Nanobody substitutions against human carboxypeptidase Z

The target is human carboxypeptidase Z (CPZ).

Target sequence: NPAGECHRPPAADSATCVDLQLRTCSDAAYNHTTFPNLLQHRSWEVVEASSEYILLSVLHQLLEGQCNPDLRLLGCAVLAPRCEGGWVRRPCRHICEGLREVCQPAFDAIDMAWPYFLDCHRYFTREDEGCYDP

Starting nanobody, numbered sequentially along the chain: QVQLQESGGGLVQPGGSLRLSCAASGFTFDSYGMSWVRQAPGEGREWVSSINPSGGKTFYADSVKGRFTIARDNVKNTLYLLMDSLKSDDTAVYYCAKPYSGKYSFPFDYWGQGTQVTVSS

Here is the predicted structure of the unmutated complex.
């Protein structure tokens, strides 16, 4: 394959970058994402029907403006991960951990536990592994 | 096995009222917060309202605040949505939803079949 050259195999991490089309994530610092996302959703229809996306779309209302937009954008990095030059970039773990600490009082006020899909060790990588700030 | 069955929908004129019900079985109802979510034709699902397990805390989308009331009867294992001052924009299929964990209002792991509400002049 002269265009792809035999020294760059199609890796599991390689991706076709598509336009980010989620209204809730329109203010993200990047414009391209890929499928499947970090939760293995494979289309916009699946993402927009998911309860994870519904949560991000109403997070502002549930937390009475607290933690917005940073927490919403953190969730956007899971549901619509940054895609750049054919590769997926993962969001930084320390950003997730910092937001969890800062936002704990807002979650306590509504008796809501930290969302499972924002697990800082499952979807977020260390800074020395090439992560980005969402 | 978890079952959620919505009812009470129908055709109503603008300004009218409806009461939706959701009969719940297959789980410990009073240990879970519950939610109403709606979906208009050709649109994504929109959160409407949530209520905590005891019924003491309620939450509403800005689009329905002041017009809709969520309530629950933990003896009858039934969730309610009392809708007043209905508008054409309220036309949708309404679903009740159970969260994955009792403390969380989101994300949901079970939905009912939905009940149709149509508001037309």
């Amino acid at each position: 394959n002269p265009a792809g050259e035999c020294h760059r195999p199609p890796a599991a991490d390689s991706a076709t970058c598509v336009d980010l089309q989620l209204r809730t994530c329109s203010d993200a610092a990047y414009n391209h994402t890929t499928f499947p996302n970090l939760l293995q959703h494979r289309s916009w229809e699946v993402v927009e029907a998911s309860s994870e996306y519904i949560l991000l779309s109403v997070l502002h209302q549930l937390l009475e403006g607290q933690c917005n937009p940073d927490l919403r954008l953190l969730g956007c990095a899971v549901l619509a991960p940054r895609c750049e030059g054919g590769w997926v970039r993962r969001p930084c773990r320390h950003i997730c951990e910092g937001l969890r600490e800062v936002c704990q009082p807002a979650f306590d006020a509504i008796d809501m536990a930290w969302p499972y899909f924002l697990d800082c060790h499952r979807y977020f990588t260390r800074e020395d592994e090439g992560c980005y700030d969402p | 096995q978890v079952q959620l069955q919505e009812s009470g929908g129908g055709l109503v004129q603008p300004g009218g009222s409806l009461r939706l019900s959701c009969a719940a079985s297959g789980f410990t109802f009073d240990s879970y917060g519950m939610s109403w979510v709606r979906q208009a034709p050709g649109e994504g699902r929109e959160w409407v309202s949530s209520i905590n397990p005891s019924g003491g805390k309620t939450f509403y989308a800005d689009s329905v605040k002041g017009r809709f009331t969520i309530a629950r009867d933990n003896v009858k294992n039934t969730l309610y949505l009392l809708m007043d001052s209905l508008k054409s924009d309220d036309t949708a299929v309404y679903y009740c939803a159970k969260p994955y964990s009792g403390k969380y209002s989101f994300p949901f792991d079970y939905w009912g079949q939905g009940t149709q509400v149509t508001v037309s002049s």

Every structure and binding outcome here comes from computation rather than measurement.

Trial 1. The starting nanobody is the first template, and it has no reliable placement on CPZ, so the contacts of its CDR3 residue Phe108 are unknown. What does F108Y do?

Prediction: The variant is expected to be a weaker binder. Its placement is also uncertain, so contacts cannot explain the cost of the added hydroxyl.

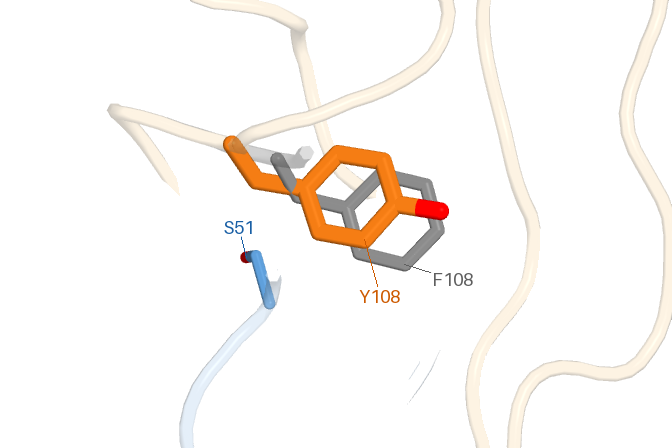
F108Y near target Ser51, with the old side chain gray, the new one orange and the target blue. The close-ups each come from a single predicted structure, whose polar contacts are dashed; some don't hold up in repeat predictions, and the text doesn't count them.

Trial 2. What if F108E replaces the same ring with a negative charge?

Prediction: Predicted affinity decreases. There is still no dependable pose from which to read a reason.

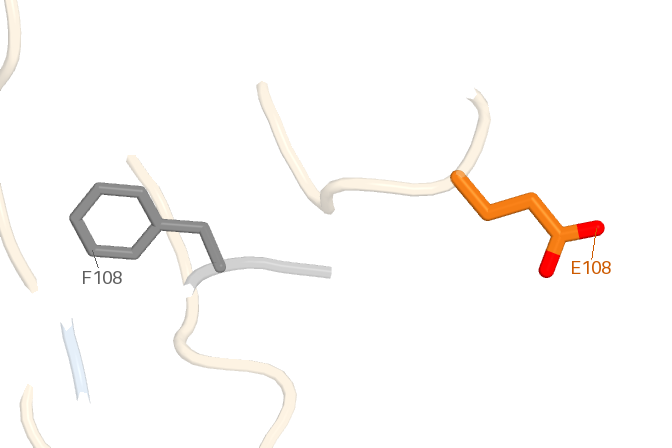
F108E, with the old binder laid onto the new pose and no target residue close enough to draw.

Trial 3. How does a larger ring system, F108W, fare at this position?

Prediction: This variant is predicted to bind better and becomes the template. A defined pose appears, with Trp108 resting against target Ile54 and Leu55 and making a backbone hydrogen bond to target Ser51. The broad indole probably covers this hydrophobic helix surface better than the smaller side chains can.

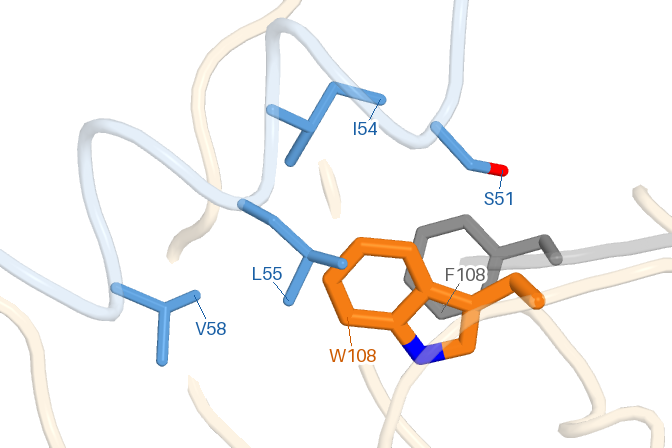
F108W with target Ser51, Ile54, Leu55 and Val58.

Trial 4. Next door in CDR3, Pro107 lies against target Leu55. What follows from P107A?

Prediction: Predicted affinity decreases sharply, and the pose becomes uncertain. Proline restricts the backbone, so it may hold the neighbouring aromatic residues in place as well as supplying its own contact.

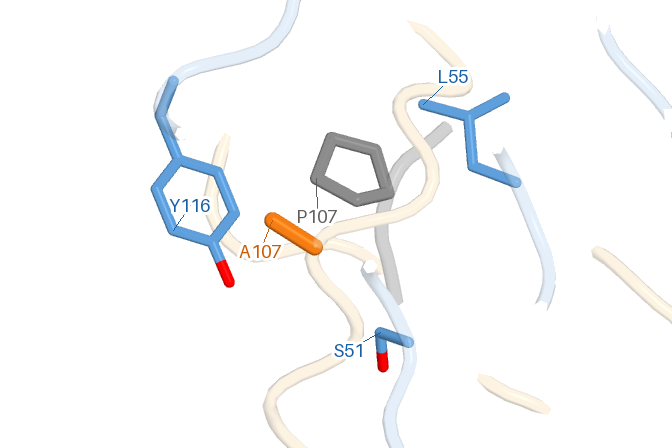
P107A with target Ser51, Leu55 and Tyr116.

Trial 5. Binder Phe106 sits among target Leu55, Val58 and Met112. What is the effect of F106R?

Prediction: The substitution is predicted to destabilize the complex greatly, leaving no reliable placement. A charged side chain is probably a poor match for these nonpolar neighbours.

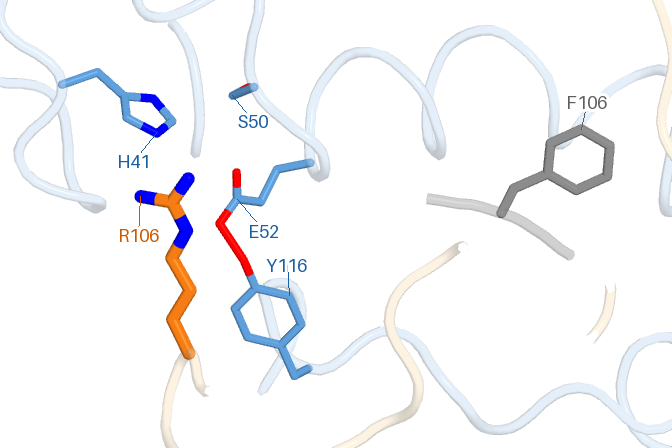
F106R with target His41, Ser50, Glu52 and Tyr116, the old binder laid onto the new pose.

Trial 6. Tyr104 in CDR3 lies along the target loop at Asp111, Met112 and Ala113. How does Y104H compare?

Prediction: The variant is expected to be a much weaker binder, with no settled pose. The smaller, more polar imidazole may cover too little of the loop.

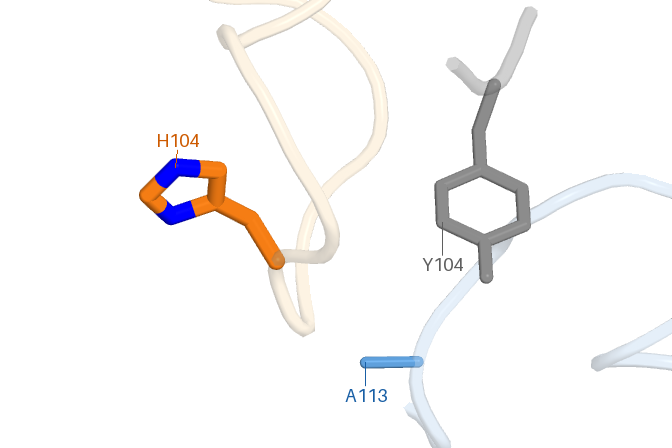
Y104H near target Ala113, with the old binder laid onto the new pose.

Trial 7. Ser105 in CDR3 only grazes target Asp111. What happens with S105Y?

Prediction: It is predicted to bind slightly worse, so the template keeps serine. Tyr105 meets target Ile110 and Met112 and hydrogen-bonds to the Ile110 backbone, but the pose shifts. New hydrogen bonds form from CDR2, while binder Arg45, Tyr104 and Phe106 lose their respective contacts with target Ile54, Asp111 and Met112. The losses may just outweigh the gains.

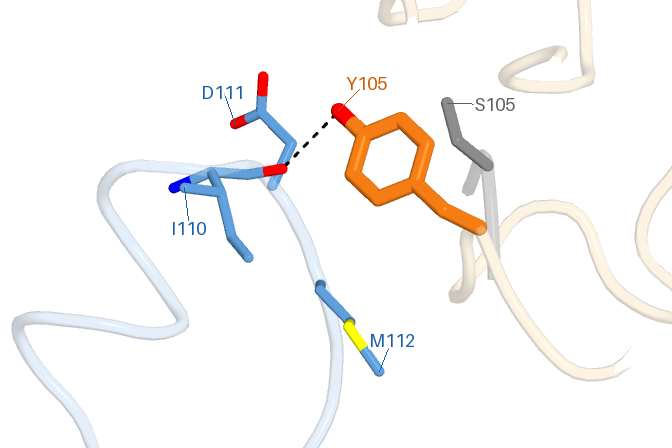
S105Y with target Ile110, Asp111 and Met112.

Trial 8. What does S105W do to that same lightly engaged position?

Prediction: Predicted affinity increases, and S105W joins the template. Trp105 also hydrogen-bonds to the target Ile110 backbone, and it reaches target Val58, Leu62 and Met112. Binder Phe106 trades target Val58 for Ser51. Unlike tyrosine, tryptophan seems able to bridge helix and loop without displacing the nanobody.

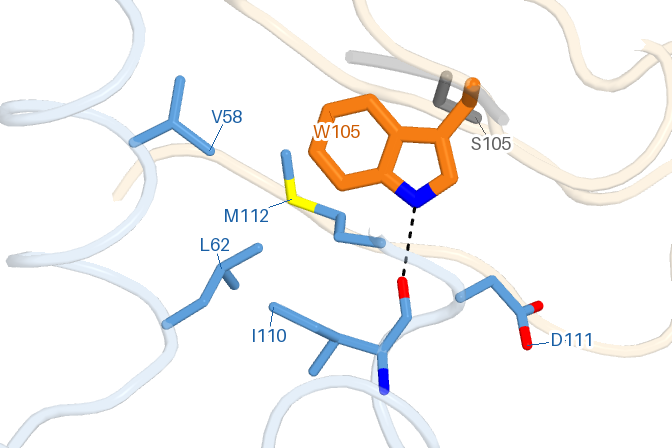
S105W with target Val58, Leu62, Ile110, Asp111 and Met112.

Trial 9. In CDR2, Lys57 leans on target Asp111 and forms a salt bridge with it. What comes of K57V?

Prediction: The variant is predicted to bind far worse and can no longer be placed reliably. Short, neutral valine cannot pair with the aspartate, which likely explains part of the loss.

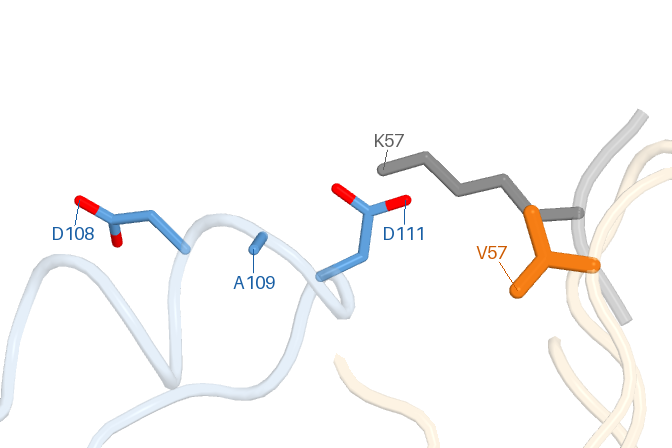
K57V with target Asp108, Ala109 and Asp111.

Trial 10. Binder Lys57 pairs with target Asp111, while binder Trp105 contacts target Val58, Leu62, Met112 and the Ile110 backbone. What does K57N+W105R do?

Prediction: The pair is predicted to destabilize the complex. Asn57 makes no lasting contact, while Arg105 keeps the hydrogen bond to Ile110 and takes up a salt bridge with Asp111. The pose shifts, adding polar framework contacts but separating binder Trp47 from target Val58 and binder Phe59 from target Ile110. Lost hydrophobic packing may be responsible, though the two substitutions cannot be judged separately.

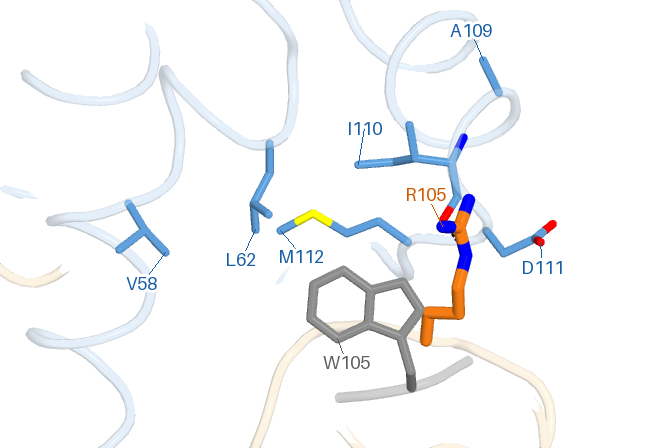
W105R with target Val58, Leu62, Ile110, Asp111 and Met112.

Trial 11. Close to Lys57 and its salt bridge, CDR2 residue Phe59 touches target Leu62 and Ile110. How does K57R+F59W fare?

Prediction: This variant is expected to be a much stronger binder and becomes the template. Arg57 keeps the salt bridge to target Asp111 and adds a hydrogen bond to the target Ala109 backbone, while Trp59 covers Ile110 and Asp111. Binder Phe106 gains target Phe117 and binder Trp108 settles against target Ser51, although Trp105 leaves target Val58. Together the substitutions probably grip the target loop more closely, but neither can be credited alone.

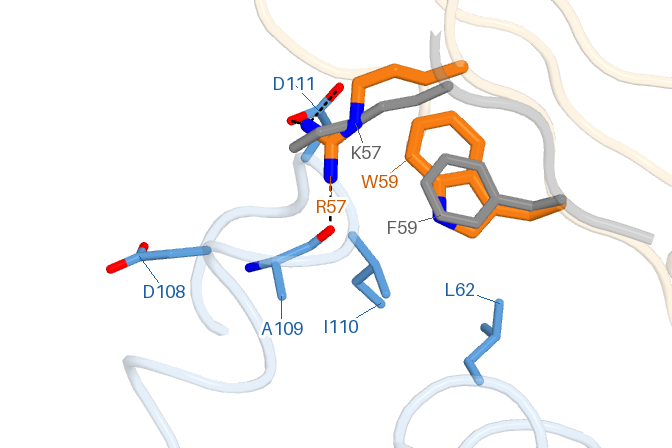
K57R+F59W with target Leu62, Asp108, Ala109, Ile110 and Asp111.

Trial 12. Binder Trp59 covers target Ile110 and Asp111, and binder Phe106 now contacts target Ser51, Leu55, Met112, Tyr116 and Phe117. What results from W59F+F106L?

Prediction: Predicted affinity decreases steeply. Phe59 touches only target Leu62, and Leu106 merely brushes target Met112 and Ala113. Contacts elsewhere rearrange, including a new salt bridge from binder Lys65 to target Glu64. The smaller side chains likely leave the interface underfilled, though the share of each is unknown.

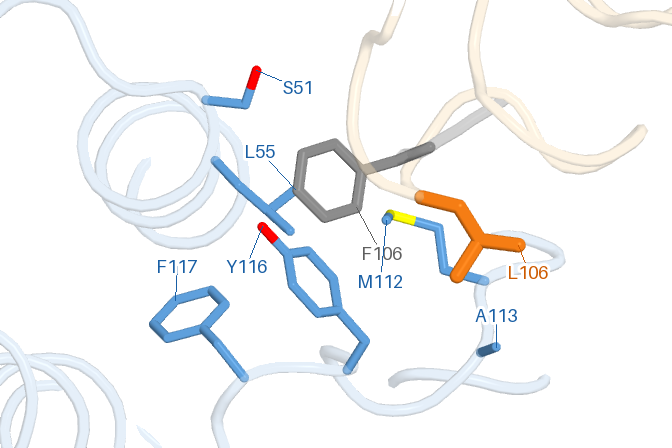
F106L with target Ser51, Leu55, Met112, Ala113, Tyr116 and Phe117.

Trial 13. Binder Arg57 engages target Asp111 and the Ala109 backbone. What is the effect of R57I?

Prediction: The variant is predicted to bind worse. Ile57 hardly reaches Asp111, and binder Tyr104 loses target Ala113, although Trp59 gains target Leu62. The missing salt bridge and hydrogen bond are the likely cause.

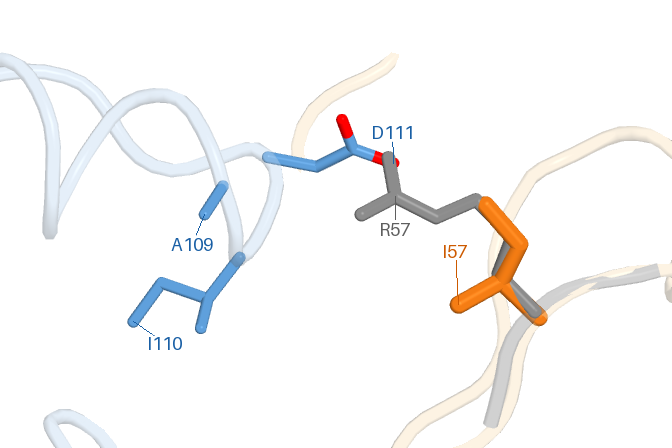
R57I with target Ala109, Ile110 and Asp111.

Trial 14. What if R57Y presents an aromatic ring and a hydroxyl to those same partners of Arg57?

Prediction: The substitution is predicted to destabilize the complex severely, and no trustworthy pose remains. Tyrosine can donate a hydrogen bond, but it lacks the positive charge and flexibility that this site appears to prefer.

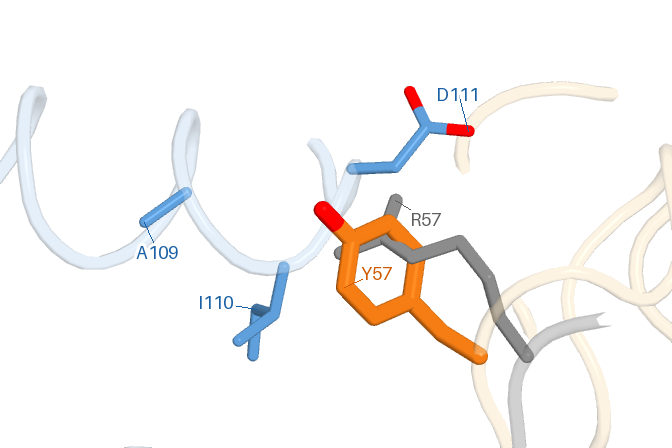
R57Y with target Ala109, Ile110 and Asp111.

The best design overall is the template from trial 11, which carries K57R+F59W+S105W+F108W. It has a confidently modelled interface and is predicted to bind far better than the start.

Final sequence: QVQLQESGGGLVQPGGSLRLSCAASGFTFDSYGMSWVRQAPGEGREWVSSINPSGGRTWYADSVKGRFTIARDNVKNTLYLLMDSLKSDDTAVYYCAKPYSGKYWFPWDYWGQGTQVTVSS

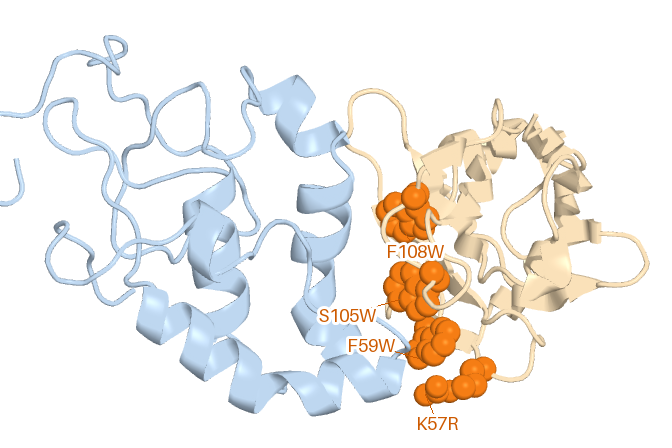
The final complex, with CPZ pale blue, the nanobody pale orange and the side chains that differ from the start as orange spheres.

Against CPZ, the predictions favor an aromatic CDR3 spread between the target helix from Ser51 to Leu62 and the target stretch from Ile110 to Phe117. That means Tyr104, Trp105, Phe106 and Trp108 in the binder, with Pro107 probably maintaining their arrangement. In CDR2 they favor a long, positive side chain at position 57 facing target Asp111, best of all Arg57 combined with Trp59. Framework residues Arg45, Trp47 and Asp62 add contacts along the helix, but were not varied.

The predictions argue against neutral residues at binder position 57, charge or smaller side chains in the aromatic CDR3 stretch, and loss of its proline. Nor do they treat aromatic residues as interchangeable: at both 105 and 108, predicted affinity increases with tryptophan and decreases with tyrosine, though only slightly for tyrosine at 105.